Mutating a minibinder against RNA 2',3'-cyclic phosphodiesterase

The target is RNA 2',3'-cyclic phosphodiesterase from Lacisediminimonas: MPLNDKPPASVRLFFALWPSPPVRAALASLLPAVTGRRVKAEHLHITMVFLGQQQSDRIPELLAIARAVPFPAMPLVIDEIGYFRRNRIAWAGSQHPPPALLDVRRELVDALAQAGFEFDSSSAFKTHVTLARDAAPPPVSQFEPVIWELEGIALVSSHYGANGLVYTVLND

The starting binder has 80 residues: QPKLSAEELMSELINIIEDFEDQVAIVYANVKDEEDKAEAKESVSKLLSRAVKEVQRLVEDNPDSEFLQEIALEILEELQ

Predicted structure:
Amino acid sequence: MPLNDKPPASVRLFFALWPSPPVRAALASLLPAVTGRRVKAEHLHITMVFLGQQQSDRIPELLAIARAVPFPAMPLVIDEIGYFRRNRIAWAGSQHPPPALLDVRRELVDALAQAGFEFDSSSAFKTHVTLARDAAPPPVSQFEPVIWELEGIALVSSHYGANGLVYTVLND
Amino acid sequence: QPKLSAEELMSELINIIEDFEDQVAIVYANVKDEEDKAEAKESVSKLLSRAVKEVQRLVEDNPDSEFLQEIALEILEELQ
């Protein structure tokens, strides 16, 4: 985590499930199965809550909220390739996401609202990893399911660095 | 803070738009009936307002960028 740089006054944030290196490699192995503008392997994740622009001085509070949400150890089985046809987005997801994950998301949204953060608190949530944009419908394919042992909620900033889009995990 | 290049600004605009489109896709993926459609329309309207504000904020933060002024108008039209 690049804690040695001063953050800008406002930063674009989201809460995510952030894959470990072995899980990231397994997810990245799915990228050849889709067409379009493929997401870079280093950017693969599941978004839990979109926060948009937030004041940097509130990041410690956001981190404290994430730490306070109970997060039981649970596996997430990535076993399907899906497609949002309206938006032309190909994604990887789970046919049976653990109900505890939906509870975690609900508690996170509730805690953020109680703390007065401005964000879209829509109840809409779908467990998915975006694989490609501007994609054609992906072909039917079989793949070995990716077992993703979930360990917690990451707070991630998105910003443009010297070499393009950068996601920075702000948790220690 | 160093000024962002045209490429960096375009990438920030794309980031805003892609986040908006992702959120809209999720909203519509959860529509099950007519009552859900009304809520989805309201949610999309709020998401659109936030995306518009983010583009406007990027423009305000980079007042010397002719590139951003031109592109922001096109993006705001497409979001509508």

Helix 1 of the binder makes most of the initial contact. It runs from the target's S158 and Y160, past the positively charged R12, R37 and R133, to a largely nonpolar surface formed by F50, F84, A124 and F125. Helix 2 reaches the target's R12 and a loop bearing F119 and D120.

All structures and binding outcomes here come from computation, and none has been measured. Each round mutates the parent, meaning the best design so far, and is judged against it.

1. Carrying I26V and D33T, the binder is predicted to interact with the target more strongly than the starting design does. In helix 1, I26 rests against the target's A124, F125 and H128. Valine, one carbon smaller, keeps A124 and F125 but lets go of H128. Position 33, in a loop, has no lasting contact before or after, and the binder's R50 loses its salt bridge to the target's D120. The smaller side chain may fit more comfortably, but the two mutations cannot be credited separately. Both pass into the parent.

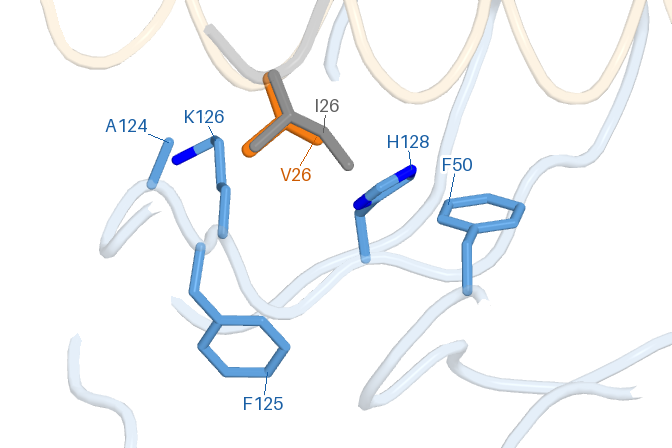
I26V beside target residues A124, F125 and H128, with the old side chain in gray, the new one in orange and the target's residues in blue. Dashes in these pictures mark polar contacts in a single prediction; the text goes by what most predictions agree on, which may be fewer bonds.

2. With N15H, the binder is improved in predicted binding relative to the parent. N15, in helix 1, hydrogen-bonds to the target's S158 and touches L165. Histidine keeps both, adds a hydrogen bond to R12, and lies against Y160 and Y167. Its ring offers polar nitrogens and a flat face together, which probably suits this mix of polar and aromatic neighbors. H15 is kept.

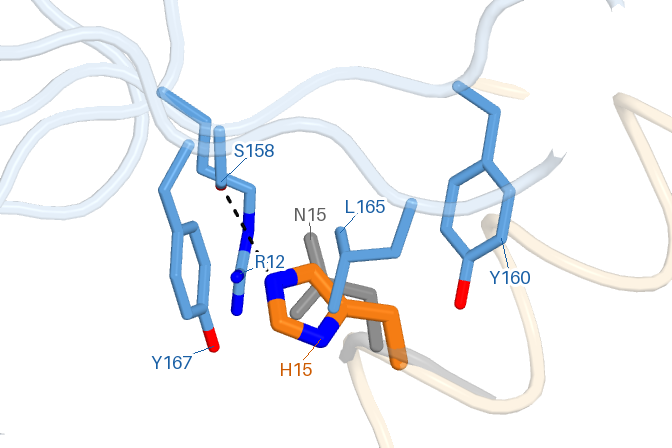
N15H among target residues R12, S158, Y160, L165 and Y167.

3. Binding-wise, the D22Q variant is predicted to be severely impaired. D22, midway along helix 1, forms a salt bridge with the target's R133, and glutamine has no charge with which to maintain it. The variant cannot be placed reliably on the target, so its contacts are unknown, but the missing charge is a likely cause. The parent retains D22.

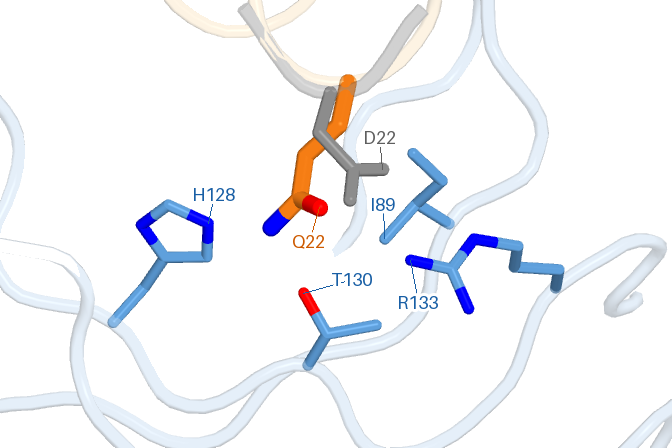
D22Q, with the variant laid onto the parent's pose, near target residues H128, T130 and R133.

4. Here E18D with K46R raises predicted binding. In helix 1, aspartate makes the same salt bridges to the target's R37 and R133 that glutamate did. Position 46, in helix 2, has no persistent partner as either lysine or arginine. A shorter acid has less flexibility to lose on binding, but the contacts themselves do not explain the gain or assign it to either mutation. Both are carried forward.

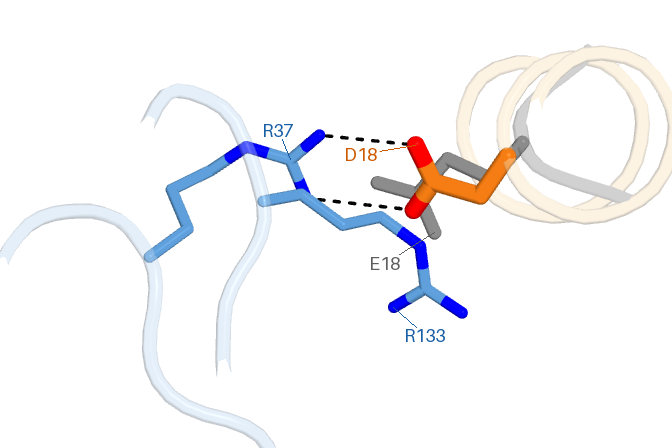
E18D facing target residues R37 and R133.

5. After E21I and R50F, the binder shows about the same computed affinity as the parent. In helix 1, isoleucine replaces a hydrogen bond to the target's N87 with simple packing. In helix 2, phenylalanine stays against the target's F119 but gives up arginine's hydrogen bond to that residue's backbone and its contact with D120. New contacts may compensate, including the binder's V26 with F84 and its S43 with D120. Neither mutation is adopted.

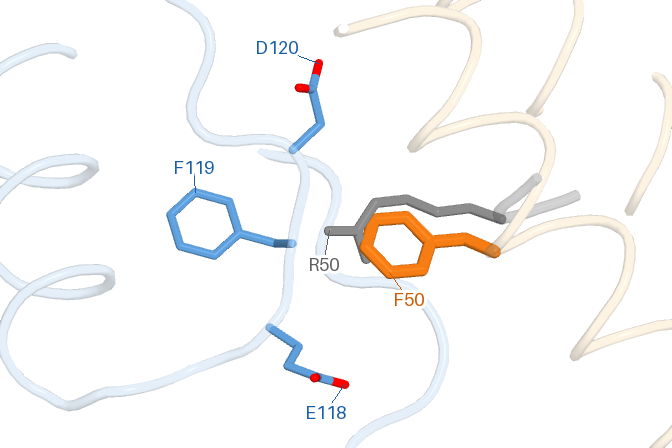
R50F beside target residues E118, F119 and D120.

6. Carrying D22Y, the binder is expected to attach far less firmly. Tyrosine reaches the target's T47, F50 and H128, but the salt bridge to R133 is gone. As with glutamine, a neutral residue fares badly here, which suggests that added packing cannot stand in for the charge pair. D22 stays.

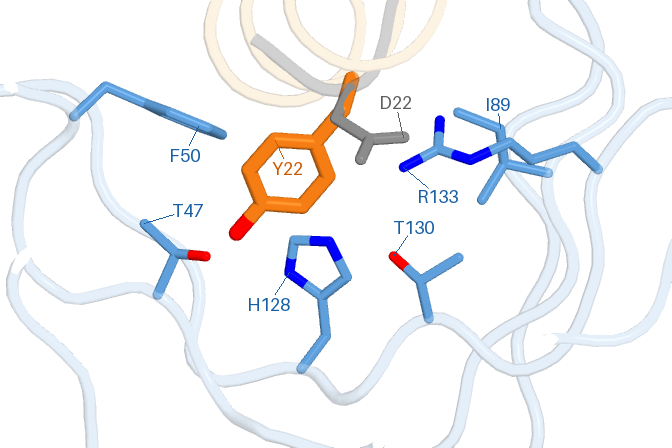
D22Y among target residues T47, F50, H128 and R133.

7. With V26F, the modelled interaction is much weaker than the parent's. The ring keeps valine's contacts with the target's A124 and F125 and extends to F50 and R105. Meanwhile, the binder's D19 parts from F50, and its A29 moves from F84 to K126. The bulky side chain seems to shift helix 1 at the expense of neighboring contacts. The parent keeps V26.

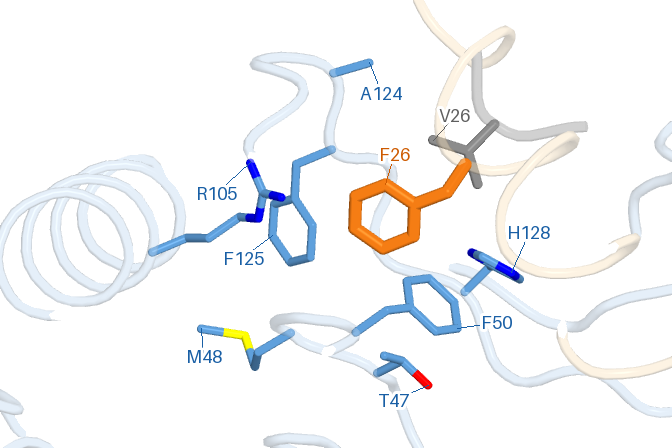
V26F among target residues F50, R105, A124 and F125.

8. Carrying D18Y and R50I, the binder is greatly impaired in predicted binding. Tyrosine lies against the target's R37 and R133 and hydrogen-bonds to R37, but forms neither of aspartate's salt bridges. Isoleucine at 50 keeps only the contact with the target's F119, as phenylalanine did in round 5. Since that round was roughly neutral, the lost charge at 18 is the likelier cause, though it is not tested alone. Both mutations are dropped.

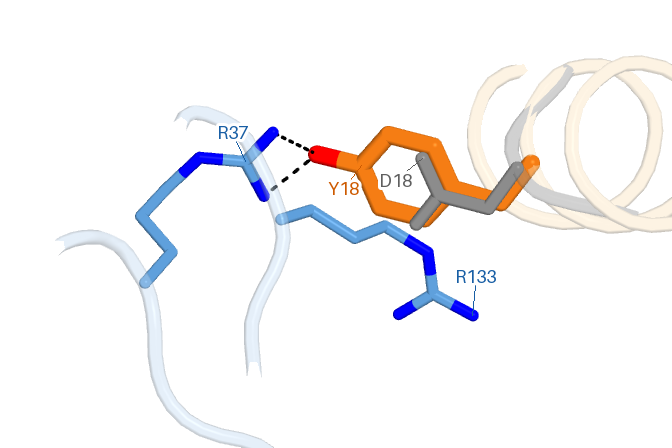
D18Y facing target residues R37 and R133.

9. In terms of predicted binding, the variant with D19E and A25L is far worse. Both positions lie in helix 1. Glutamate preserves the salt bridge to the target's R12 and the contact with F50. Where alanine sat against the target's F84 and N87, leucine reaches F84, I89, W91 and H128. The binder's E21 loses its hydrogen bond to N87, and its A29 leaves F84. Leucine may be wedging the helix out of place, although the longer acid could share the blame. The parent is unchanged.

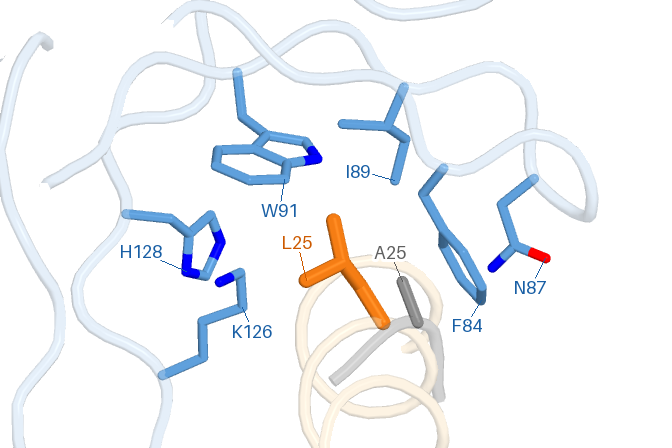
A25L among target residues F84, N87, I89, W91 and H128.

10. Here E12D with D22E keeps predicted binding about steady. Position 12, early in helix 1, touches the target's Y160 with either acid. E22 retains the salt bridge to the target's R133, adds hydrogen bonds to H128 and T130, and contacts I89. Set beside the glutamine and tyrosine variants, this suggests that charge matters more than length at 22. The extra contacts bring no net gain, and neither mutation is kept.

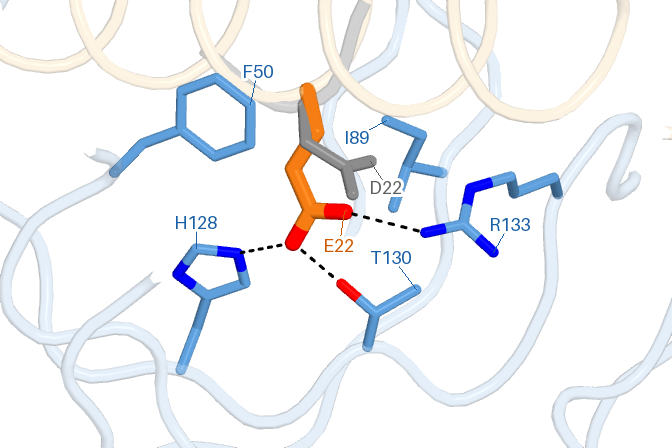
D22E near target residues I89, H128, T130 and R133.

11. After D18R and V26L, the binder shows a large loss in predicted affinity. No dependable bound arrangement emerges, so only the old contacts offer clues. Arginine puts a positive charge where aspartate paired with the target's R37 and R133, and leucine adds bulk next to A124 and F125. Either repulsion or crowding could be responsible. Both mutations are discarded.

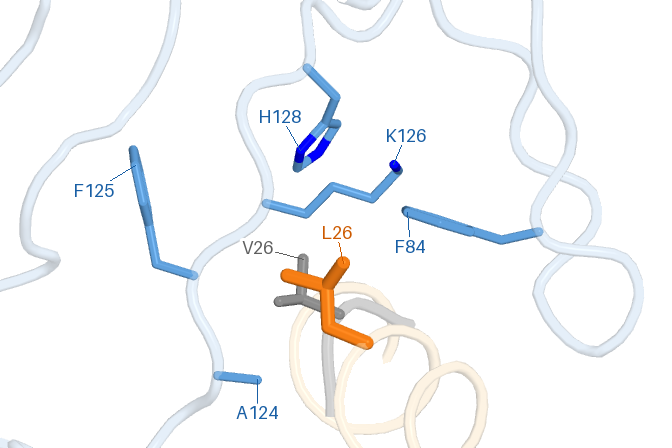
V26L near target residues F84, A124 and F125.

12. Carrying S11G and N30L, the binder is predicted to attach more firmly. In helix 1, S11 touches the target's Y160 and makes a backbone hydrogen bond with it, whereas glycine only grazes it. Nearby, the binder's E8 and E12 gain hydrogen bonds to the target backbone at A162 and Y160, respectively. Farther along the helix, leucine settles against the target's A124, which asparagine hardly reached, while the binder's L47 leaves D120. Glycine may allow a closer approach, and leucine suits a nonpolar neighbor, but their contributions are not separated. Both join the parent.

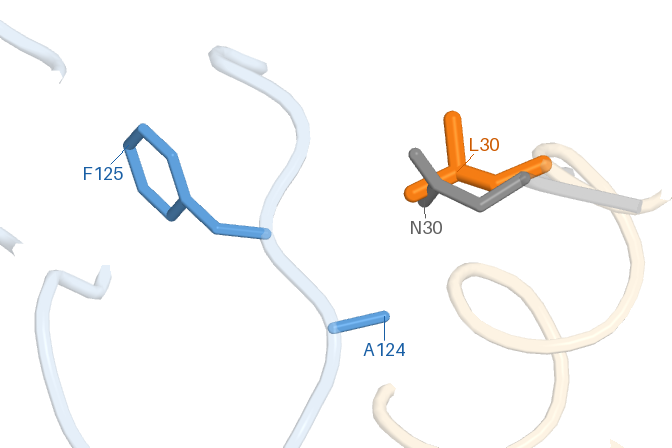
N30L beside target residues A124 and F125.

13. With D19Q and E60R, the predicted interaction roughly matches the parent's. Glutamine turns the salt bridge with the target's R12 into a hydrogen bond and stays against F50. Position 60, in helix 2, makes no consistent contact either way. The binder's H15 loses its hydrogen bond to R12, and its R46 loses the links to D120 and S122 that it now has in the parent. Its L30 and L47 gain contacts with F125 and D120, which may offset these losses. The parent stands.

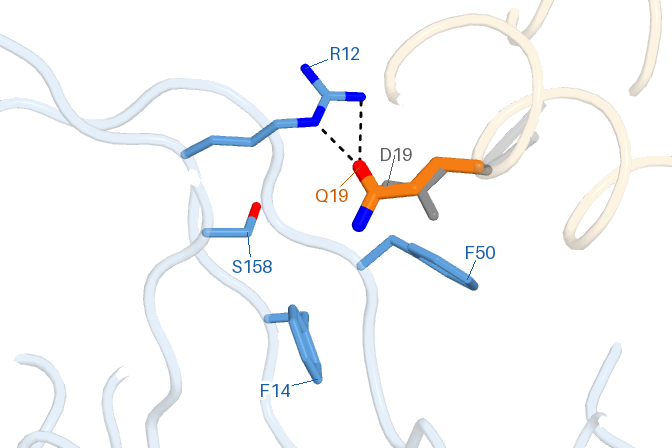
D19Q near target residues R12 and F50.

14. Carrying Q1S and D19Q, the binder is essentially unchanged in computed binding. Position 1, at the start of the chain, has no stable contact with either side chain. Q19 again hydrogen-bonds to the target's R12 and touches F50, while the binder's H15 again loses its bond to R12. A similar result with a different companion mutation suggests that the charge at 19 is dispensable, unlike that at 22. Neither mutation is retained.

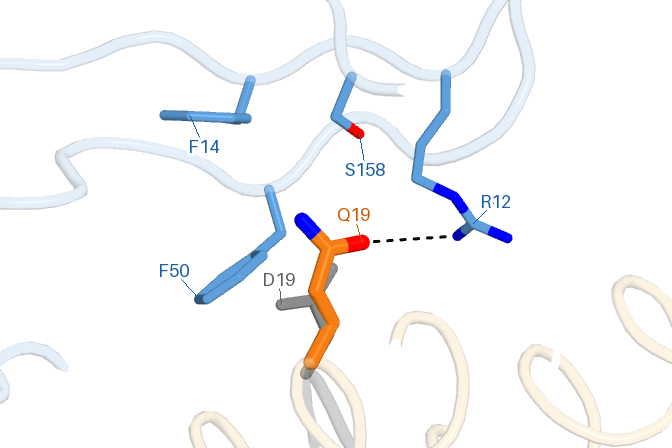
D19Q with target residues R12, F14, F50 and S158.

15. Binding-wise, the variant with E12L and R57K is predicted to be about level with the parent. Leucine stays against the target's Y160 but loses glutamate's hydrogen bond to that backbone and its contact with H159. In helix 2, lysine keeps neither arginine's hydrogen bond to the target's S10 nor its contact with Q53. The binder's L47 regains D120. The lost contacts appear to contribute little on balance, and the parent is kept.

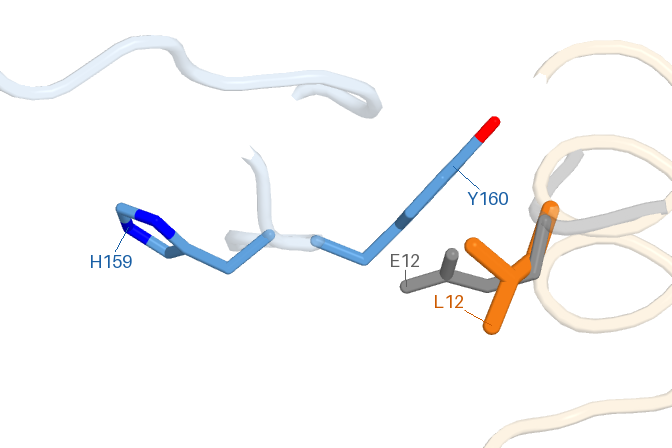
E12L beside target residues H159 and Y160.

The best design is the one from round 12, which carries S11G, N15H, E18D, I26V, N30L, D33T and K46R. It is predicted to bind far better than the starting design, and its interface is modelled with confidence.

Its sequence is: QPKLSAEELMGELIHIIDDFEDQVAVVYALVKTEEDKAEAKESVSRLLSRAVKEVQRLVEDNPDSEFLQEIALEILEELQ

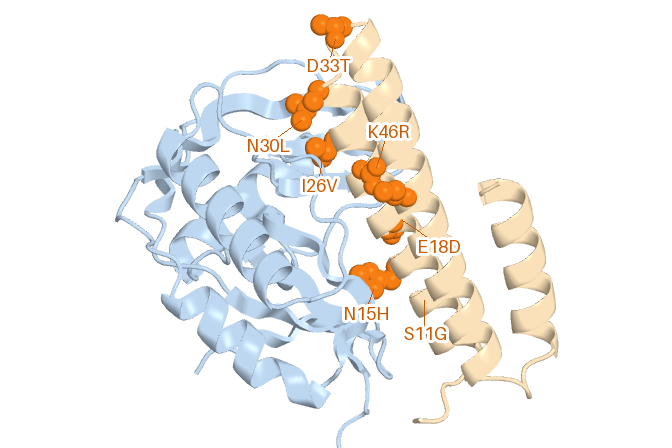
The whole final complex, with the target in pale blue, the binder in pale orange and side chains that differ from the start as orange spheres.

Against this target, the predictions favor a helix that presents acids at binder positions 18 and 22 to the target's R37 and R133. Aspartate serves at both, and glutamate appears tolerated at 22. Every variant that removes either charge is much worse in predicted binding, though only 22 is tested alone. Histidine at 15, bridging the target's R12, S158 and nearby aromatic rings, is the one gain traceable to a single mutation.

Facing the target's F84, A124 and F125, the predictions favor small nonpolar residues, with alanine at binder position 25 and valine at 26. Leucine at 30 and glycine at 11 are favored as a pair. Position 19 accepts an acid or an amide toward the target's R12, and positions 12, 21, 50 and 57 seem more forgiving. The changes to avoid are neutral or positive residues at 18 and 22, phenylalanine at 26, and probably leucine at 25 or 26, even when the larger side chain touches more of the target.